A methionine juts from one helix of the target, a DUF1492 domain-containing protein, amid a patch of small and oily side chains. From there the site runs along a helical surface dotted with charges. The starting design, a 70-residue minibinder, lays two helices against it.

Target: MNTKTYLSQARYLDMRIKSKLQQVDSLNELATNCTSVLTGMPRNPSASTSRMADAICKIVDLQNEINRDIDTLVDLKKEIMGVVKAVANPEHQTLLEKRYLCFLSWEKIAVDMGYDLRYTHKLHIRALEECKVPASSEVDTKRH

Starting binder: SIAVAGYSSLFQEFSSRDPPPSEIREKAREFIQRPISRAVRNLQRAIRYLLRNSDDDDDDDDDDDDDDDN

This is the structural model for those sequences.
Amino acid sequence: MNTKTYLSQARYLDMRIKSKLQQVDSLNELATNCTSVLTGMPRNPSASTSRMADAICKIVDLQNEINRDIDTLVDLKKEIMGVVKAVANPEHQTLLEKRYLCFLSWEKIAVDMGYDLRYTHKLHIRALEECKVPASSEVDTKRH
Amino acid sequence: SIAVAGYSSLFQEFSSRDPPPSEIREKAREFIQRPISRAVRNLQRAIRYLLRNSDDDDDDDDDDDDDDDN
């Protein structure tokens, strides 16, 4: 696994957790949509209650998934923090922190550090070259 | 979304303070539990509303719930 892929793992998991939280929000909207004054009483209340009961079950499943993903993310961010803190060049360290621990966009990083975007990407390449990825740092999603 | 904002604030704090993983897990469960519990309660309340309207036509005896001596 290359350095960029290793460091990106936390950011992808963060996006997955946010997506599942948005799914909870969407399922919650059934409470309003199925009983809303704007939609009136449903023509088949048994179908609406069945849909909402299924939504509760899905939310419980999502909660379990999110808790597991958070456990993984916490451990992974701690590991990545150790790798980034070992980077000696302070400019490289700062860029890696902003990208891989704070999950900032490249545009935001460039603004924060006072660089144009092109230089920011060049600095990123140099920062990755300084990183040493632990040989045993593979994330194996098959293990559960 | 309120759940996403709460979650995001937690992990900004994690990045700046570097707390032990167990503390972050406990806080994360707490922050996630609130919006999840709210969503379940909202759906349960909506289900009860539809079931009451399906079976109990035109019954409005909720006027009997005065506070106990307040």

Every structure and change in binding here is computed, and none is measured. All swaps are in the binder, and each mutant is built on and compared with the incumbent, the best design so far.

## Mutant 1

How does Pro19Val/Gln44Asn fare?

Prediction: It underperforms in silico. The loop proline grazes target Lys78, while valine finds no steady partner. Residue 44, in the second helix, only brushes target Ile56 either way. Nearby, binder Asp18 leaves target Met81, so losing proline's rigidity may unsettle the loop.

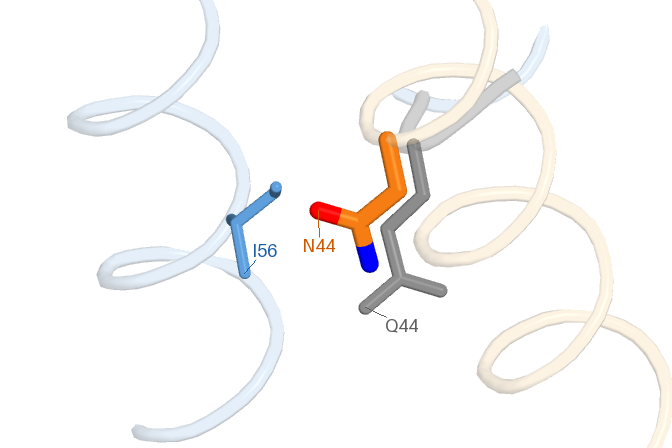
Gln44Asn beside Ile56, with the old side chain gray, the new one orange and target residues blue. Each close-up shows one of several predicted models, with close polar atoms joined by dashes; only those that persist from model to model count as bonds in the text.

## Mutant 2

What does Ser8Gln/Ser15Glu do?

Prediction: Binding is improved in the model, and this becomes the incumbent. In the first helix, Gln8 has no steady contact. Glu15 trades serine's hydrogen bonds to target Lys77 and the Leu101 backbone for packing on Cys102. Binder Ile2 also gains target Asp25 and Asn28. Neither swap can be credited alone.

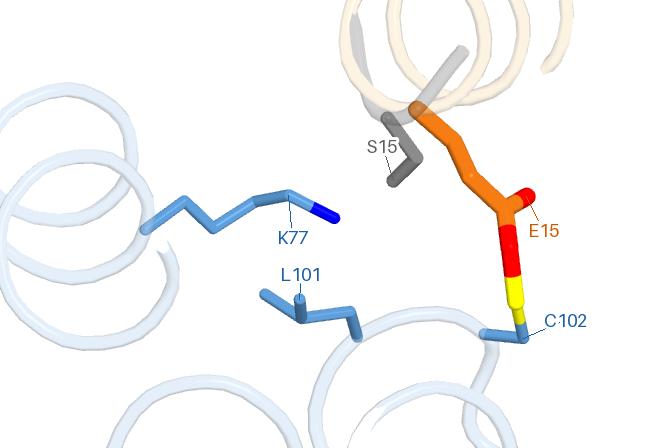
Ser15Glu with target Lys77, Leu101 and Cys102.

## Mutant 3

What about Ala3Val/Ile47Leu?

Prediction: It comes out behind. Val3 packs against target Leu21 and Asp25, where alanine only skims Leu21. In the second helix, Leu47 keeps target Thr49 and Met52 but drops Ala53, perhaps because it branches differently. The binder also shifts position.

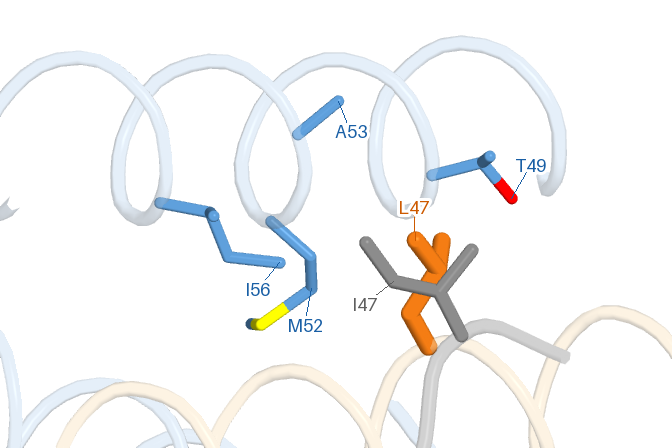
Ile47Leu with target Thr49, Met52, Ala53 and Ile56.

## Mutant 4

How does Leu10Met/Gln44Asn compare?

Prediction: Binding is sharply reduced in the model. Neither side chain at position 10 holds the target, and residue 44 still only brushes target Ile56. Binder Ile2 and Phe11 lose contacts, but the swapped residues' own contacts do not explain the drop.

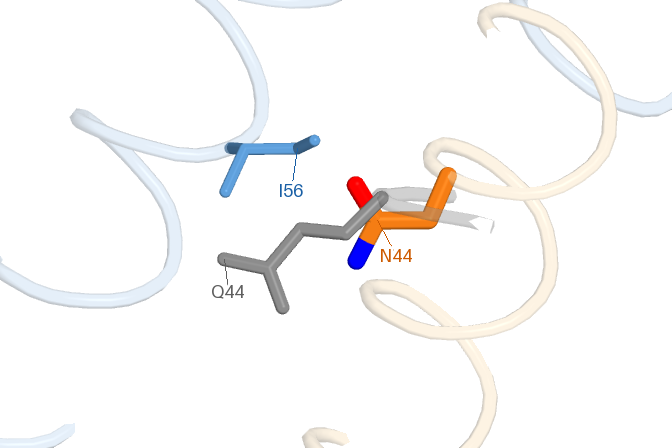
Gln44Asn beside target Ile56.

## Mutant 5

What follows from Ala3Arg/Arg25Met?

Prediction: It underperforms badly in silico, with no reliable placement on the target. In the incumbent, Arg25 forms salt bridges from the second helix to target Asp71 and Asp75, which neutral methionine cannot do. A bulky charge beside target Leu21 may also hurt.

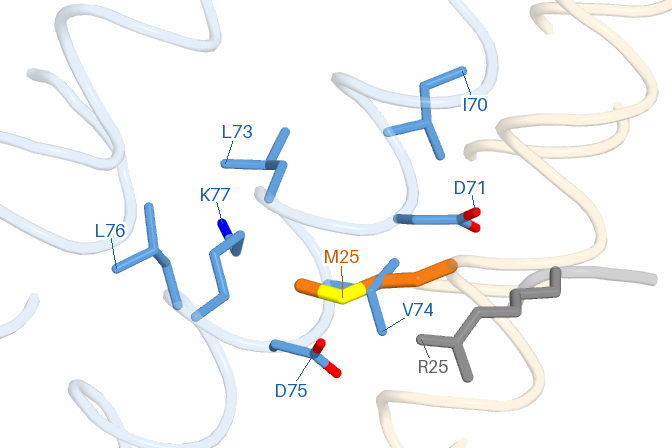
Arg25Met laid onto the earlier design's pose, with target residues including Asp71, Val74 and Asp75.

## Mutant 6

Where does Ile2Thr/Gln33Tyr land?

Prediction: Behind the incumbent. Ile2 packs on target Asn28 and hydrogen-bonds to Asp25 through its backbone, whereas threonine just grazes Asp25. Tyr33 keeps the backbone bond to target Gln63 and rests against it, but loses glutamine's side-chain bond there and its contact with Asn67.

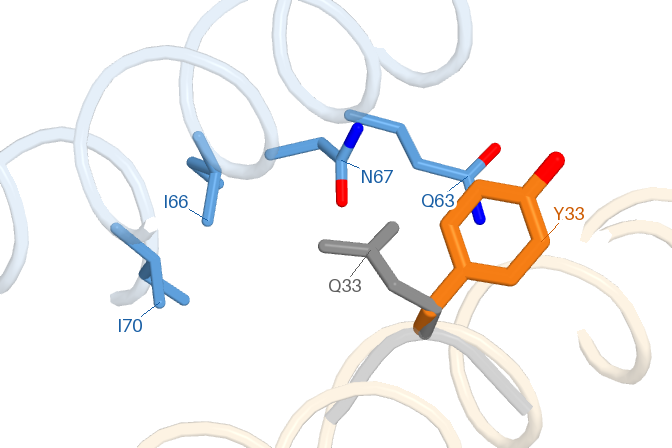
Gln33Tyr with target Gln63, Ile66, Asn67 and Ile70.

## Mutant 7

And Ile2Tyr/Asp62Ser?

Prediction: Modelled binding is reduced. Tyrosine keeps neither of Ile2's contacts, suggesting that the ring finds no seat here. Residue 62, in the acidic tail, has no lasting target contact before or after.

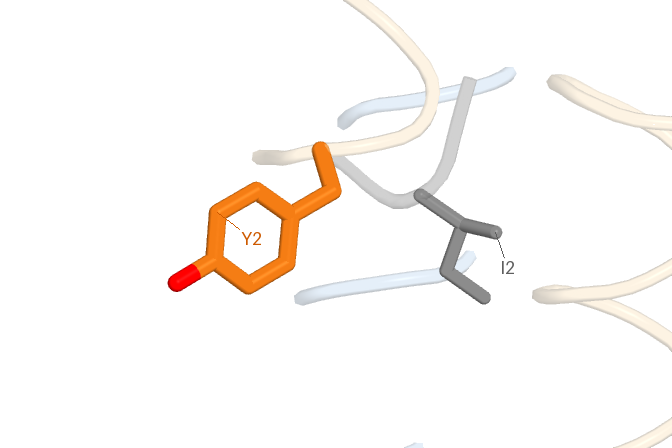
Ile2Tyr, with the old binder laid onto the new pose and no target residue close enough to draw.

## Mutant 8

How does Phe11Trp/Gln33Arg perform?

Prediction: It underperforms in silico. Phe11 lies against target Cys102 and Phe103, while the larger tryptophan settles on Leu73, Val74 and Lys77. Arg33 gives up glutamine's hydrogen bonds to target Gln63, a polar pairing that the longer side chain may overshoot.

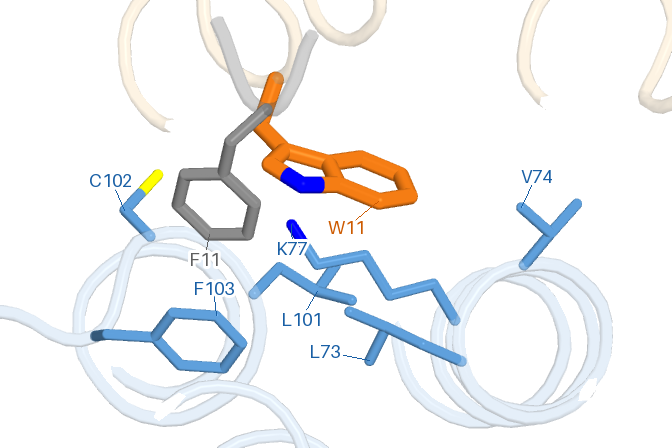
Phe11Trp with target Leu73, Val74, Lys77, Leu101, Cys102 and Phe103.

## Mutant 9

What comes of Val40Ala/Leu43Ile?

Prediction: The mutant falls behind. Ile43 adds target Met52, Ala55 and Ile59 to leucine's Ala31 and Ile56. One turn back along the second helix, however, alanine loses valine's hold on target Ile59 and Val60. The extra contacts may not repay that lost hydrophobic packing.

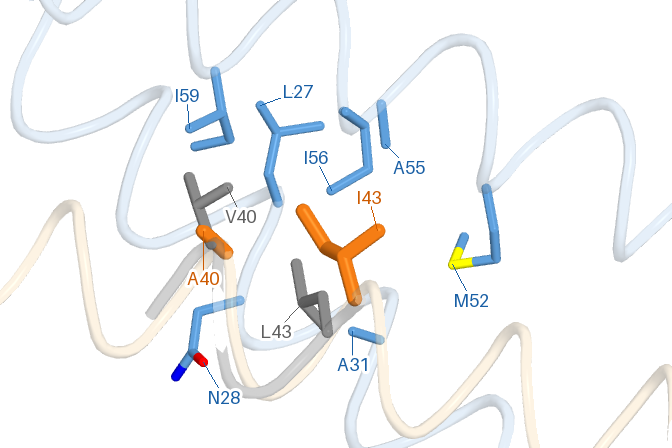
Leu43Ile and Val40Ala with target residues including Ala31, Met52, Ile56 and Ile59.

## Mutant 10

What happens with Phe14Thr/Asp18Gly?

Prediction: Computed binding is greatly reduced, and no trustworthy pose emerges. In the incumbent, Phe14 covers target Val74 and Lys77, while the loop's Asp18 pairs with Lys78 and leans on Met81. Removing both ring and charge plausibly frees this end of the binder.

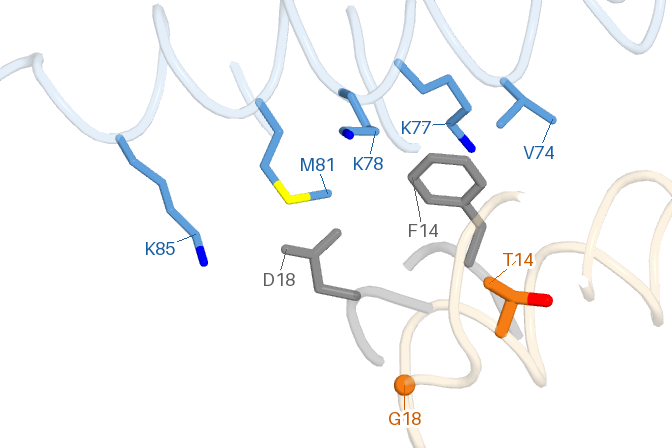
Phe14Thr and Asp18Gly with target Val74, Lys77, Lys78, Met81 and Lys85.

## Mutant 11

How about Ser1Leu/Glu15Leu?

Prediction: It comes out behind. Leu1 loses serine's faint touch on target Asp25. Leu15 leaves target Cys102 and only skims Met81 and Leu101, and the binder shifts. With target lysines nearby, an acid may suit position 15 better.

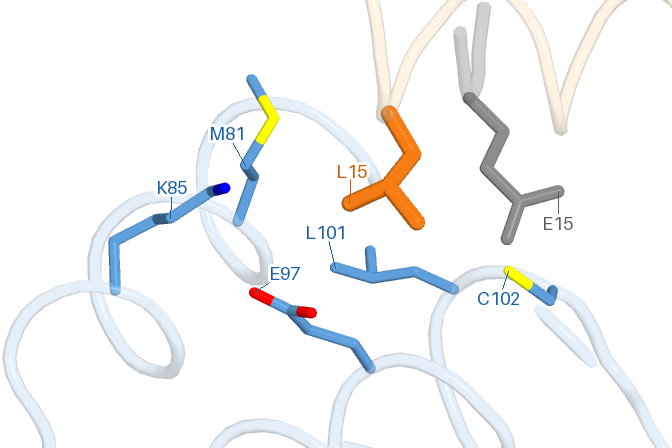
Glu15Leu with target Met81, Lys85, Glu97, Leu101 and Cys102.

## Mutant 12

What is the effect of Ile2Val/Asp18Ser?

Prediction: Binding is reduced in the model. The shorter Val2 loses target Asp25 and Asn28. Ser18 still rests on target Met81 but has no charge for the salt bridge to Lys78. Either loss could matter.

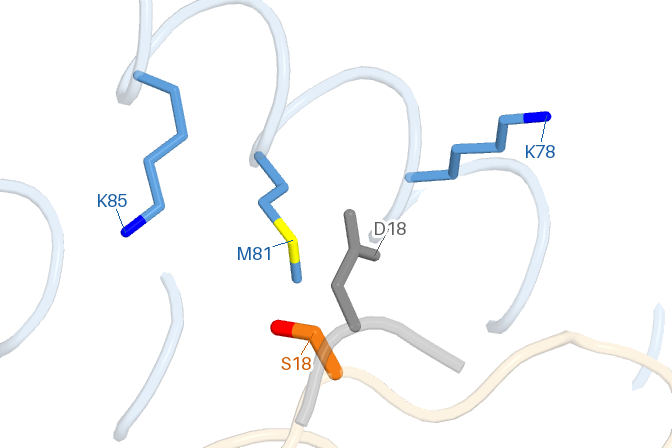
Asp18Ser with target Lys78, Met81 and Lys85.

## Mutant 13

How does Val4Ala/Phe14Thr fare?

Prediction: It underperforms in silico. Position 4 meets the target only lightly either way, but Thr14 loses the ring's packing on target Val74 and Lys77. Both mutants carrying Phe14Thr trail, hinting that bulk helps here.

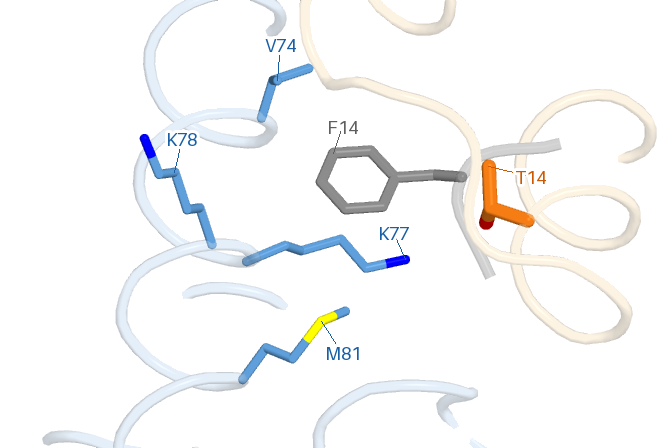
Phe14Thr with target Val74, Lys77, Lys78 and Met81.

## Mutant 14

Where does Ile24Leu/Gln44Asn land?

Prediction: Behind the incumbent. Leu24 sits on target Val74 as isoleucine does, though binder Phe14 loses that partner. Residue 44 again just brushes target Ile56. Every mutant with Gln44Asn trails, but the swap never appears alone, and its contacts offer no reason.

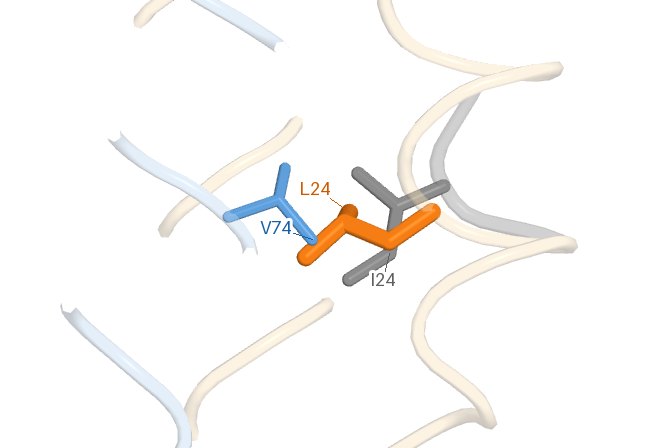
Ile24Leu beside target Val74.

## Mutant 15

What does Ala3Ile/Arg29Lys do?

Prediction: It outperforms in silico and becomes the incumbent. Ile3 packs on target Leu21 and Asp25. Where Arg29 has no steady partner, lysine lies along target Asn67 and Ile70 and forms a salt bridge with Asp71. The binder shifts, releasing Ile2's contacts. Val3 makes similar contacts in a mutant that trails, so packing at position 3 alone may not explain the gain.

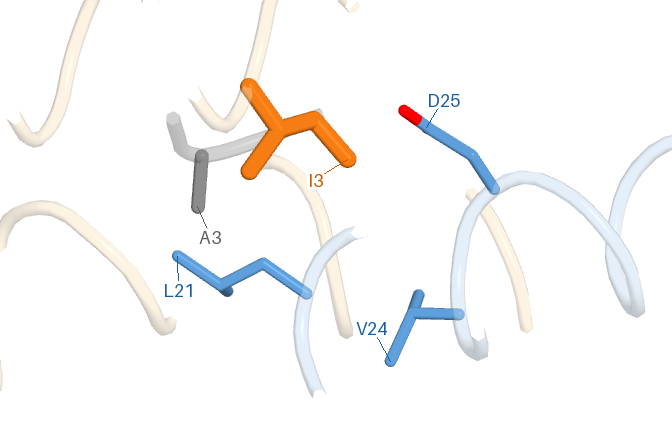
Ala3Ile with target Leu21, Val24 and Asp25.

## Mutant 16

How does Gln8Tyr/Ala46Leu compare?

Prediction: It falls far behind. Tyr8 packs on target Lys18, as glutamine now does. Ala46 nestles against target Ala31 and Met52, whereas leucine trades Ala31 for Val37, suggesting a space too tight for it. Binder Ile3, Val4 and Lys29 also lose contacts.

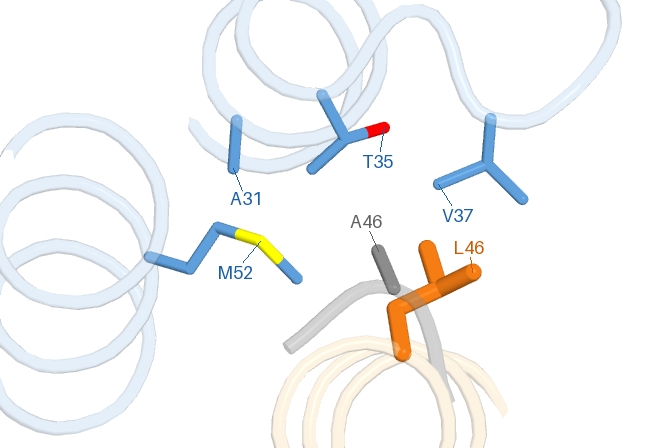
Ala46Leu with target Ala31, Thr35, Val37 and Met52.

## Mutant 17

What about Ile36Ala/Gln44Arg?

Prediction: Modelled binding is sharply reduced, with no dependable pose. In the incumbent, Ile36 spans target Val24 and Gln63 from the middle of the second helix, a gap alanine is probably too short to fill. Arg44 also brings charge near target Ile56.

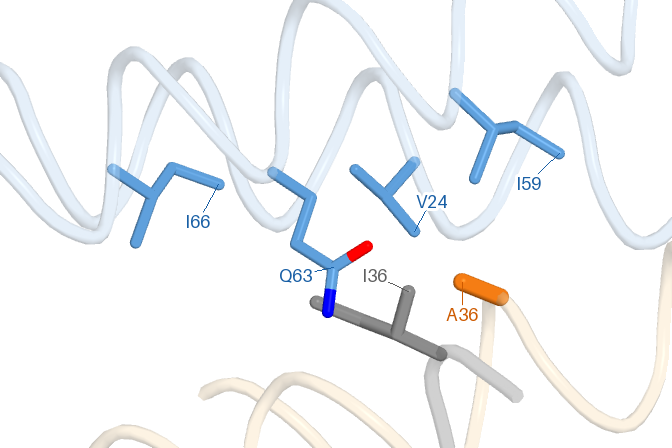
Ile36Ala with target Val24, Ile59, Gln63 and Ile66.

## Mutant 18

What follows from Ser22Asp/Ile36Ala?

Prediction: It underperforms badly in silico. Residue 22 has no steady target contact in either form. Ala36 keeps target Gln63 but loses Val24, and binder Asn42 loses its hydrogen bond to target Asn28. Large drops with different partner swaps point to Ile36Ala as the likely cause.

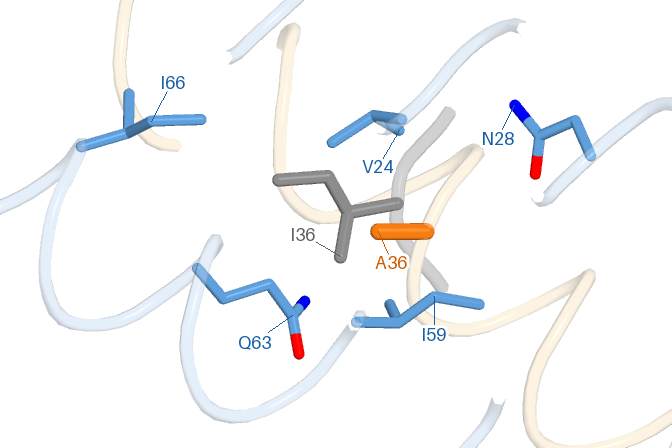
Ile36Ala with target Val24, Asn28, Ile59, Gln63 and Ile66.

## What the target wants

The best design is mutant 15, carrying Ala3Ile/Ser8Gln/Ser15Glu/Arg29Lys. It comes out far ahead of the start in the prediction, with a confidently modelled interface.

Final binder: SIIVAGYQSLFQEFESRDPPPSEIREKAKEFIQRPISRAVRNLQRAIRYLLRNSDDDDDDDDDDDDDDDN

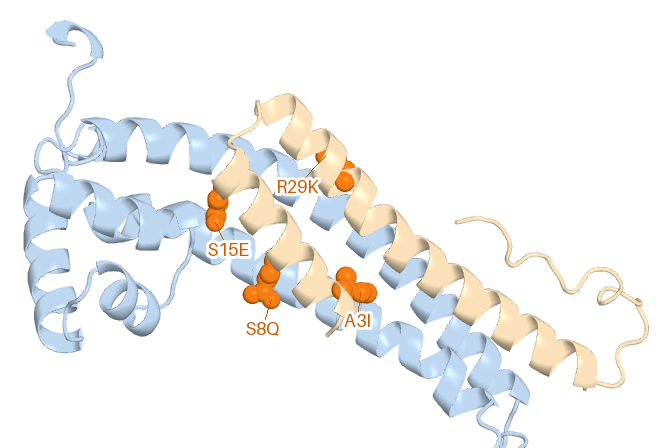
The final complex, with the target pale blue, the binder pale orange and side chains that differ from the start as orange spheres.

The predictions favor a hydrophobic stripe along the binder's second helix: a large aliphatic residue at 36, valine at 40, and Leu43, a small Ala46 and Ile47 around target Met52. Leu50 continues the stripe, though no swap tests it. On the first helix, Ile3 and the untested Tyr7 cover target Leu21, and Phe11 meets Leu73.

They also favor matched charges. Binder Arg25 and Lys29 face target Asp71, with Arg25 also reaching Asp75, and binder Glu15 pairs with target Lys77 in the final model.

Because swaps come in pairs, the cautions are inferences: avoid shrinking binder positions 14, 36 or 40, enlarging 46, replacing Gln33 with a bulkier residue, or removing the charges at 15, 18 and 25.